Target, an Ecp2 effector protein domain-containing protein from Sordariomycetidae: MHLPSTLALLASYFGLTTALHLPDGVWEGTILSNGTYSIKAADAPDSDSFLVEPTTSSTPKRSGPIAKRYVGCFGYQLDASGVDAAVVGLKNWAGSGHTLTSGDKNTFLAVSAEGMIVYYCIDAPRSSGNLDVDDVNYALAQMDATCRRYEASYFKWDGSVEIVGKGRAGDNVCV
Starting binder, a minibinder of 78 residues: NKFKGMTKEEREKEERKEILEKEEEELNKIMRDLMKEMNKLFKEGSPESLKRYLELSKIYEEVNKINLEVSEEWQAVN

Predicted complex (target, then binder):
Amino acid sequence: MHLPSTLALLASYFGLTTALHLPDGVWEGTILSNGTYSIKAADAPDSDSFLVEPTTSSTPKRSGPIAKRYVGCFGYQLDASGVDAAVVGLKNWAGSGHTLTSGDKNTFLAVSAEGMIVYYCIDAPRSSGNLDVDDVNYALAQMDATCRRYEASYFKWDGSVEIVGKGRAGDNVCV
Amino acid sequence: NKFKGMTKEEREKEERKEILEKEEEELNKIMRDLMKEMNKLFKEGSPESLKRYLELSKIYEEVNKINLEVSEEWQAVN
Repeated sequence: MHLPSTLALLASYFGLTTALHLPDGVWEGTILSNGTYSIKAADAPDSDSFLVEPTTSSTPKRSGPIAKRYVGCFGYQLDASGVDAAVVGLKNWAGSGHTLTSGDKNTFLAVSAEGMIVYYCIDAPRSSGNLDVDDVNYALAQMDATCRRYEASYFKWDGSVEIVGKGRAGDNVCV
Repeated sequence: NKFKGMTKEEREKEERKEILEKEEEELNKIMRDLMKEMNKLFKEGSPESLKRYLELSKIYEEVNKINLEVSEEWQAVN
């Protein structure tokens, strides 16, 4: 079963506005002006994109001074097994350095695993960032130093458009 | 004894936090198990499997709402 055919069947049965939790995989997406995500499988560059509406998530709590807007904690606990698996996936994508470039809209690379999601965002249009394994480890350590271990959270590099975060499949990304 | 030196109020808060943390872990496991079945149905890809996938996705969201309420209560105990 080809992934775009499966998604087309799903859209046909339930409409394009139906929320869809991302199955396990590596997904590349953009955040449209109406807040909807346009997503495709990162390993299938010829595939059609599909629309996903994010589900409800908690308002992030800031854990540091305003001048240090590096970390936000969302206040809920994630599944450790799923987070660890998603982190492996993000590290595999990042490798020794992998560039993500946004077009007209903010862009993200998200790994979904066992109901959890770990992602890398370029949080501005026409911008680029490069992520490697050391960057992923650094971002996770920053989140762990401020939030509960395995708490839904993000880390934003100061003065950059780059964000790494973790949540549940269906959560808002790039917040 | 991790409660040594605590007032009764402080001890009750810590015990409540531990209960809520365990509830979060149990709800996360349910959500993980739901997602495992959803992944199987997605891979199967038949119209019936995809319909079931969406039904489980709604259940996943309901469990997530309960999980968020538990997390909010944890925060309120502080």

The site on the target had two characters. One part was greasy: the target's first helix offered Leu3, Leu7, Leu10, Tyr13 and Phe14, and the loop after it added Leu20, His21, Pro23 and Asp24. The other part was more polar, with Tyr76, Gln77 and Asp79 in one loop, Glu114 and Gly115 in another, and the positive charges of Arg148 and Arg168. Ecp2-type proteins are secreted by fungi, and the greasy start of this sequence resembles a secretion signal, which is normally cut off, so contacts there deserve caution.

The binder met this site with two helices. On helix 1, Glu24, Asn28 and Arg32 faced the polar loops, Met35 lay near Gly115, and Asn39 and Phe42 reached the greasy end. On helix 2, Leu50 and Leu54 met the target's first helix, while Ser57, Tyr60, Asn64, Ser71 and Trp74 ran back towards the arginines. Each verdict on binding below is a prediction resting on a score computed from a modelled interface; the structures are modelled too, and nothing was measured. Each variant was compared with the working design, meaning the best one so far, which at first was the starting binder.

The first variant, Y60I, was predicted to bind about as well as the working design, which kept its tyrosine. Tyr60, on helix 2, had rested against the target's His21 and hydrogen-bonded to the backbone of Gly115. Ile60 kept the His21 contact but, having no polar group, lost the hydrogen bond. Small contact changes elsewhere may have balanced this.

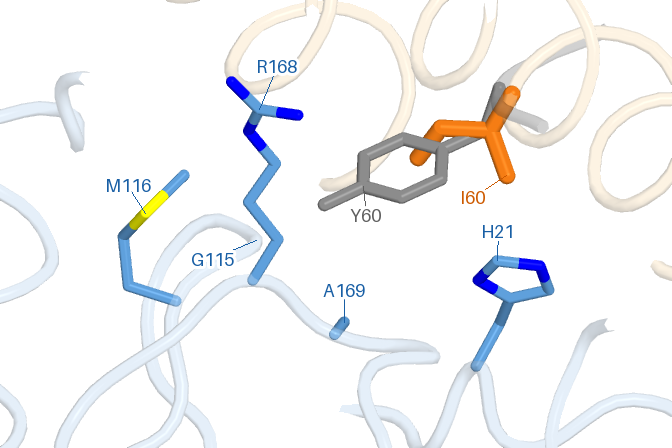
Close-up of Y60I, with the old side chain in gray, the new one in orange and target residues including His21, Gly115 and Arg168 in blue. Each close-up shows one of several predicted models, with close polar atoms joined by dashes; only those that persist from model to model count as bonds in the text.

S71Q was predicted to impair binding, so Ser71 stayed. This residue, near the end of helix 2, had sat against the target's Tyr76. The model could not place the glutamine variant with confidence, so no new contacts can be read. Glutamine's greater size may have been the problem beside the tyrosine ring.

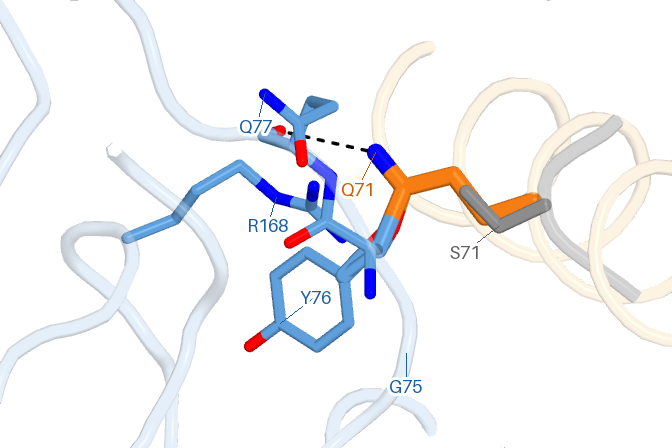
Close-up of S71Q beside the target's Gly75, Tyr76, Gln77 and Arg168.

The next variant, M35R, brought a predicted loss, and Met35 was retained. In the middle of helix 1, Met35 had touched the target's His21, Glu114 and Gly115. No reliable placement emerged for the arginine. It might have been expected to pair with Glu114, but swapping a nonpolar side chain for a long charged one probably cost more than that could return.

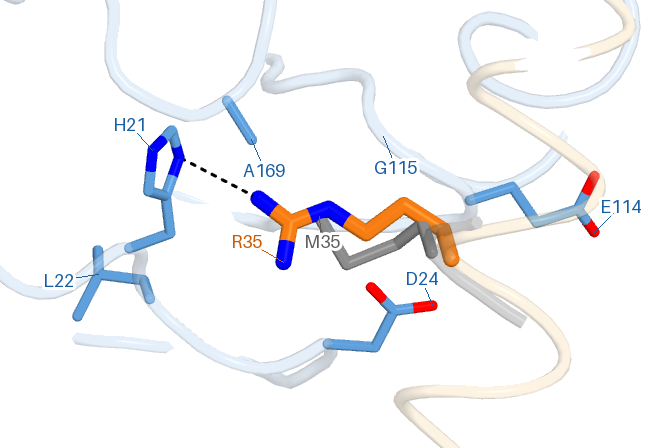
Close-up of M35R, with the target's His21, Leu22, Glu114 and Gly115 among the residues drawn.

With N67S, predicted binding was essentially unchanged, and the working design kept Asn67. The asparagine, on helix 2, had lain against the target's Arg168; the shorter Ser67 hydrogen-bonded to the same arginine. Both side chains are small and polar, which may be why either served.

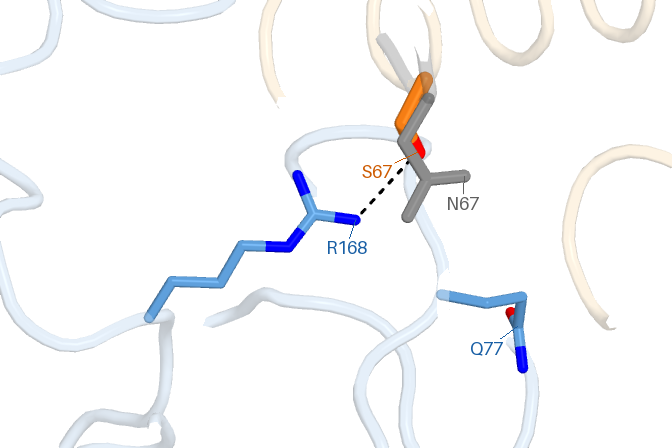
Close-up of N67S next to the target's Gln77 and Arg168.

E24S was predicted to bind more weakly, so Glu24 stayed. Early in helix 1, Glu24 had touched the target's Gln77 and formed a salt bridge with Arg148. The serine variant had no trustworthy pose. Serine carries no charge, so it could not have replaced the salt bridge, a likely part of the loss.

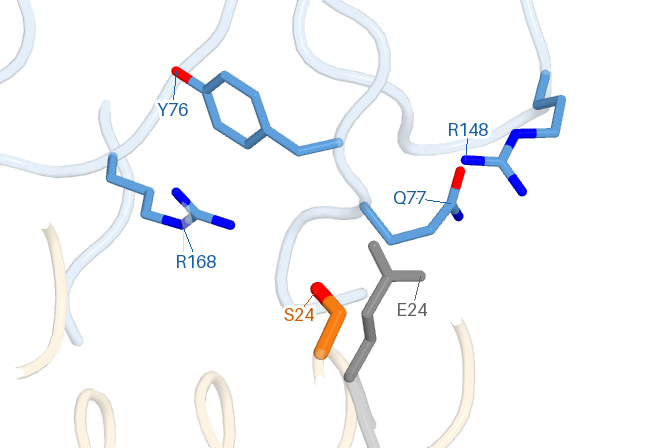
Close-up of E24S near the target's Tyr76, Gln77, Arg148 and Arg168.

N39Y was also predicted to impair binding, and Asn39 was kept. Towards the end of helix 1, Asn39 had hydrogen-bonded to both the backbone and the side chain of the target's Asp24. The tyrosine could not be modelled confidently in its place. A large aromatic ring probably suited this close polar contact poorly.

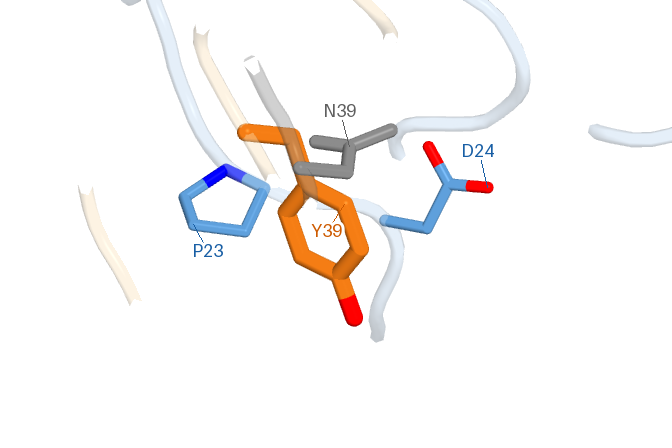
Close-up of N39Y at the target's Pro23 and Asp24.

K51E made no clear difference to predicted binding, and Lys51 remained in the working design. Near the start of helix 2, Lys51 had rested on the target's Phe14; Glu51 made only a slight contact with Tyr13. Even a reversal of charge mattered little, which suggests that this position contributed little.

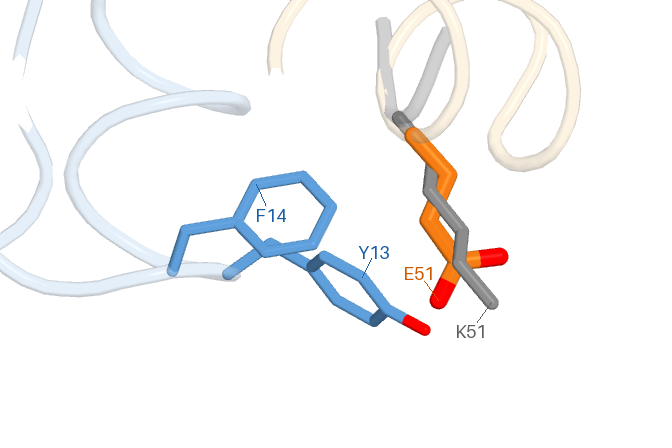
Close-up of K51E beside the target's Tyr13 and Phe14.

S71I, a second mutation at this position, was predicted to bind more weakly, and Ser71 stayed again. Its contact with the target's Tyr76 was the one at stake, and the isoleucine variant also lacked a dependable pose. Glutamine is polar and isoleucine is not, but both are larger than serine, so size is the likelier common fault.

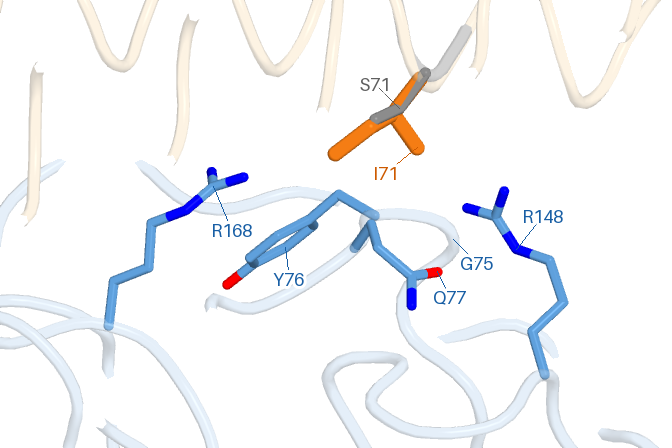
Close-up of S71I, with the variant laid onto the earlier design's pose, near the target's Tyr76, Gln77 and Arg148.

Two mutations came together in the next variant, S57N and S71A, and the pair was predicted to improve binding. Both were carried forward. Ser57, midway along helix 2, had hydrogen-bonded to the target's His21; Asn57 hydrogen-bonded to the backbones of Ala19 and His21 and also touched Leu20. Ala71 kept the contact with Tyr76. Asparagine's extra polar group may have helped, but the pair was never split, so neither mutation can claim the gain.

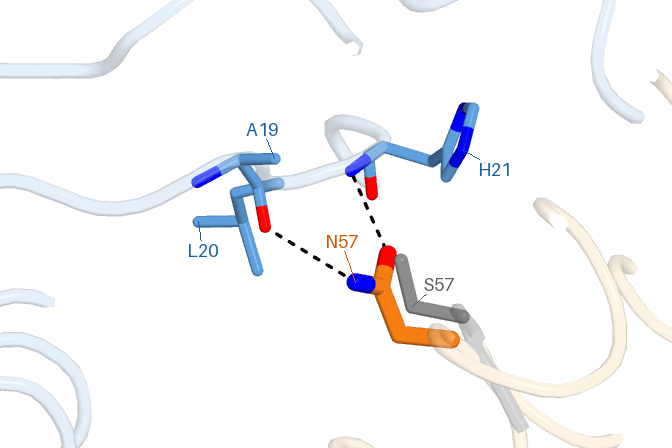
Close-up of S57N at the target's Ala19, Leu20 and His21.

N64W was predicted to impair binding, leaving Asn64 in the working design. On helix 2, Asn64 had hydrogen-bonded to the target's Arg168. The tryptophan variant was not placed with confidence. Its bulky, mostly nonpolar side chain was probably a poor substitute for a compact polar one here.

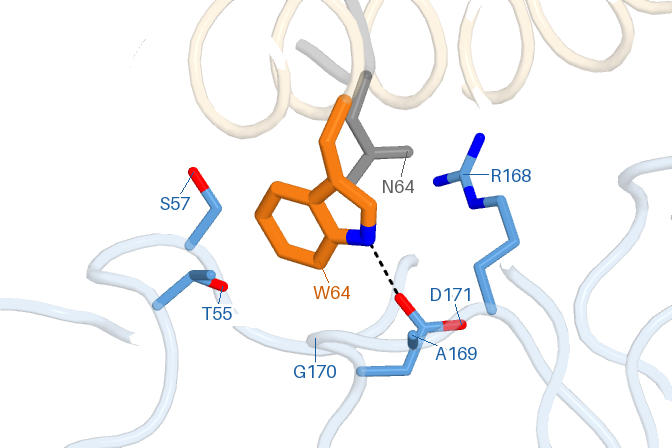
Close-up of N64W, with the target's Thr55, Ser57, Arg168 and Asp171 among the residues drawn.

N64E, at the same position, gave a large predicted gain and was carried forward. Where Asn64 had only a hydrogen bond to the target's Arg168, Glu64 formed a salt bridge with it and hydrogen-bonded to His21. The new negative charge also lay near the target's Asp171, which is unfavorable, but its attraction to Arg168 probably outweighed that.

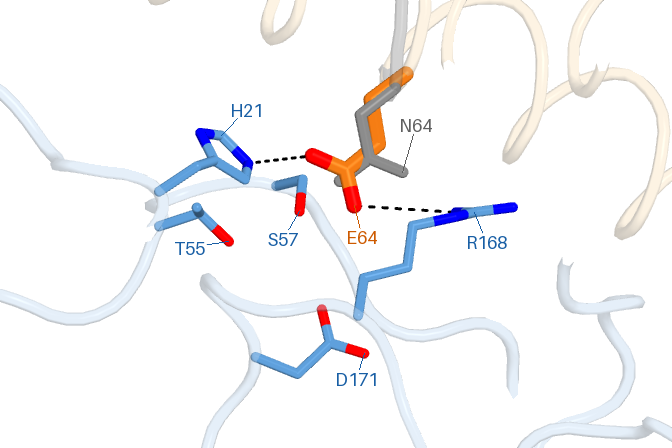
Close-up of N64E between the target's His21, Arg168 and Asp171, with Thr55 and Ser57 nearby.

The next variant paired R16M with N57S and was predicted to bind more weakly, so the working design kept Arg16 and Asn57. Residue 16, on helix 1, had no steady contact with the target before or after. Ser57 kept a hydrogen bond to the target's His21 but lost Asn57's contacts with Ala19 and Leu20. Those losses are a plausible cause, though the pair does not isolate it.

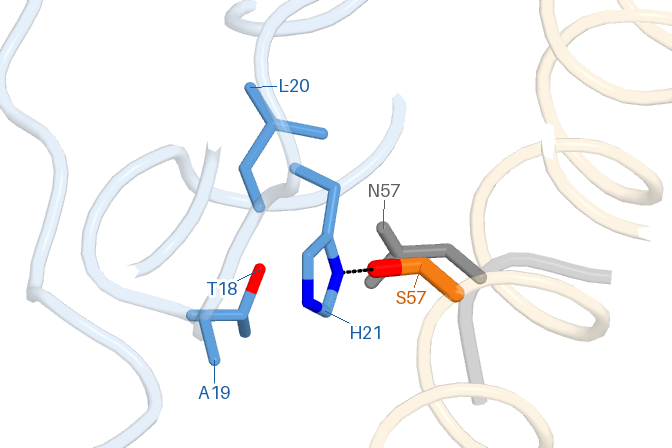
Close-up of N57S near the target's Thr18, Ala19, Leu20 and His21.

Q75N was predicted to bind more tightly, and Asn75 joined the working design. Near the end of helix 2, Gln75 had touched the target's Ser63 and Gly75, with hydrogen bonds to Ser63 and to the backbone of Gly75. The shorter Asn75 kept only the last of these. Fewer contacts do not explain a gain, so the reason remains open.

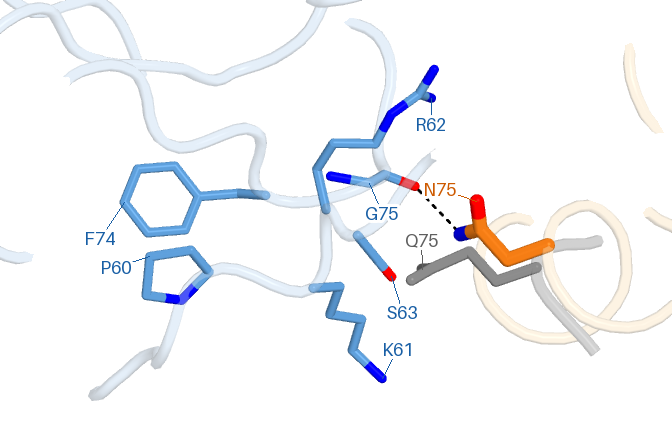
Close-up of Q75N, with the target's Lys61, Ser63, Phe74 and Gly75 among the residues drawn.

K51A left predicted binding about level, and Lys51 stayed. In the working design it now rested on the target's Tyr13, while Ala51 made no steady contact. Losing that contact at so little cost again suggests a minor role for this position.

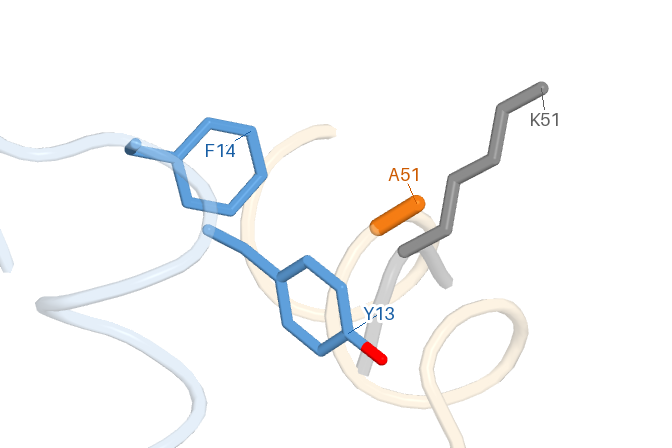
Close-up of K51A by the target's Tyr13 and Phe14.

E24M produced a large predicted loss, and Glu24 was kept. In the working design, Glu24 touched the target's Gln77 and hydrogen-bonded to its backbone. The methionine variant gave no pose to rely on. Methionine is similar in length but has neither the charge nor the hydrogen-bonding ability, the likely reason for the loss.

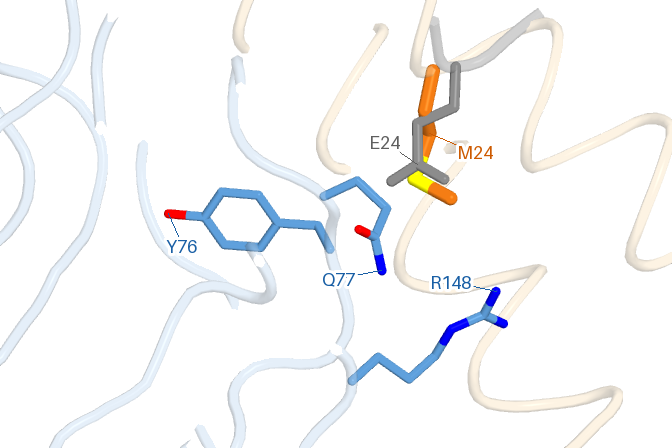
Close-up of E24M near the target's Tyr76, Gln77 and Arg148.

E64P was predicted to bind far more weakly, so Glu64 stayed. The mutation removed the side chain that made the salt bridge with the target's Arg168 and the hydrogen bond to His21, and the model had no confident placement for the result. Proline cannot make those contacts, and it usually disrupts the middle of a helix as well.

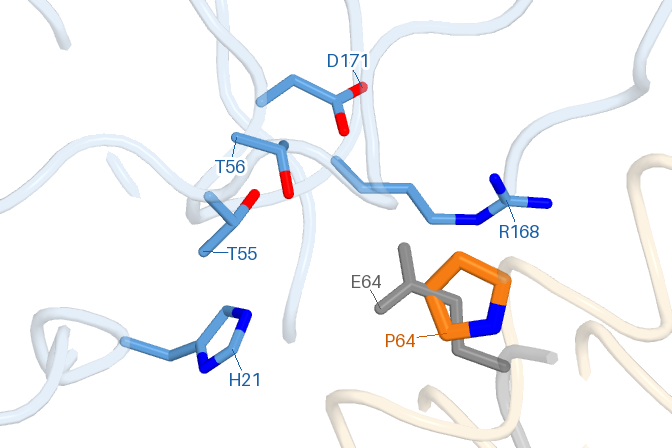
Close-up of E64P beside the target's His21, Thr55, Arg168 and Asp171.

M35S and W74D were tried together, with a large predicted loss, and neither was kept. Met35 had touched the target's Glu114 and Gly115; Ser35 instead hydrogen-bonded to His21 and the backbone of Gly115. Trp74, near the end of helix 2, had lain against Arg148; Asp74 formed a salt bridge with it. These new polar contacts evidently did not make up for the lost nonpolar surface, and hydrogen bonds from Asn57 and Glu64 to His21 disappeared too. The share of each mutation is unknown.

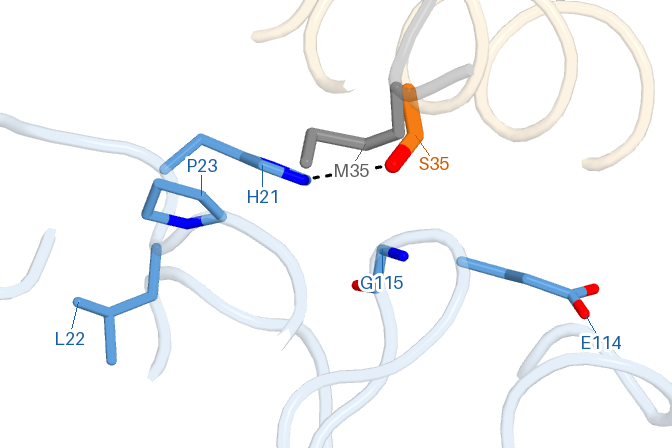
Close-up of M35S, with the target's His21, Leu22, Glu114 and Gly115 among the residues drawn.

E24S, now tested in the improved background, was predicted to impair binding severely, and Glu24 stayed. The contact at risk was again with the target's Gln77, including the hydrogen bond to its backbone, and again the serine variant lacked a confident pose. Serine is shorter and uncharged, so it probably could not do the glutamate's work.

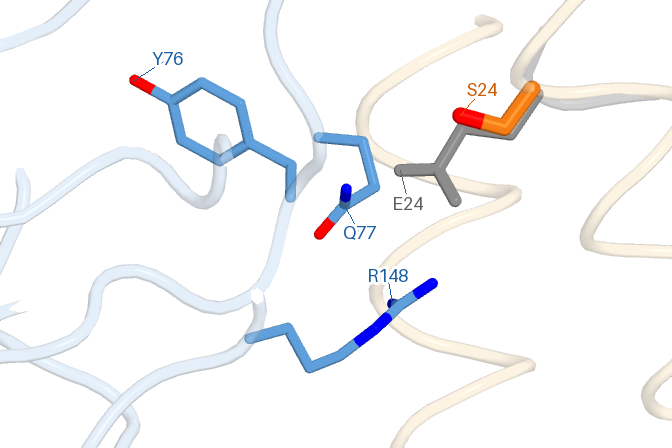
Close-up of E24S, with the variant laid onto the earlier design's pose, near the target's Tyr76, Gln77 and Arg148.

The overall best was therefore the working design that carried S57N, S71A, N64E and Q75N, with a large predicted gain over the start and a confidently modelled interface.

Final binder: NKFKGMTKEEREKEERKEILEKEEEELNKIMRDLMKEMNKLFKEGSPESLKRYLELNKIYEEVEKINLEVAEEWNAVN

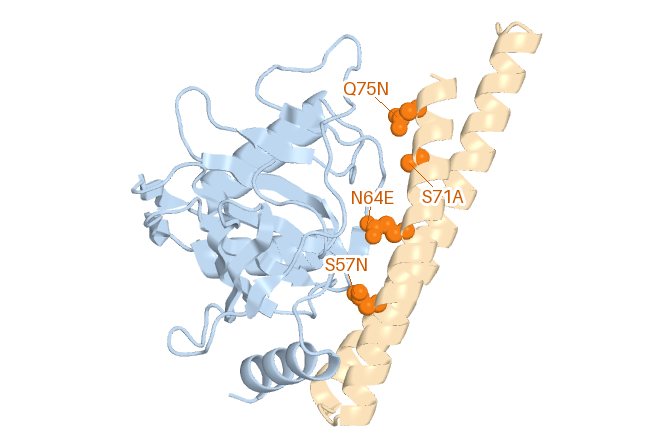
The whole final complex, with the target in pale blue, the binder in pale orange and the side chains that differ from the start as orange spheres.

What this target wants from a binder, as far as these predictions go, is a matched set of side chains along two helices. Position 64 favors an acid that can reach the target's Arg168 and His21; tryptophan and proline there were disfavored. Position 24 favors glutamate beside Gln77, since neither serine nor methionine replaced it. Position 39 favors asparagine at Asp24 over a bulky tyrosine. Position 35 appears to favor a nonpolar side chain near Gly115: arginine did worse, and serine did too, though only alongside W74D. Position 71 favors a small residue against Tyr76, and the larger glutamine and isoleucine are best avoided. Asparagine looks promising at 57, but it was always tested with a second mutation. At 75, asparagine was favored over glutamine for reasons the contacts do not show. Positions 51, 60 and 67 tolerated the changes tried, so they offer room for other needs. Phe42, Leu50 and Leu54 supply greasy contacts to the target's first helix in the model, but they were never varied, so their importance remains untested.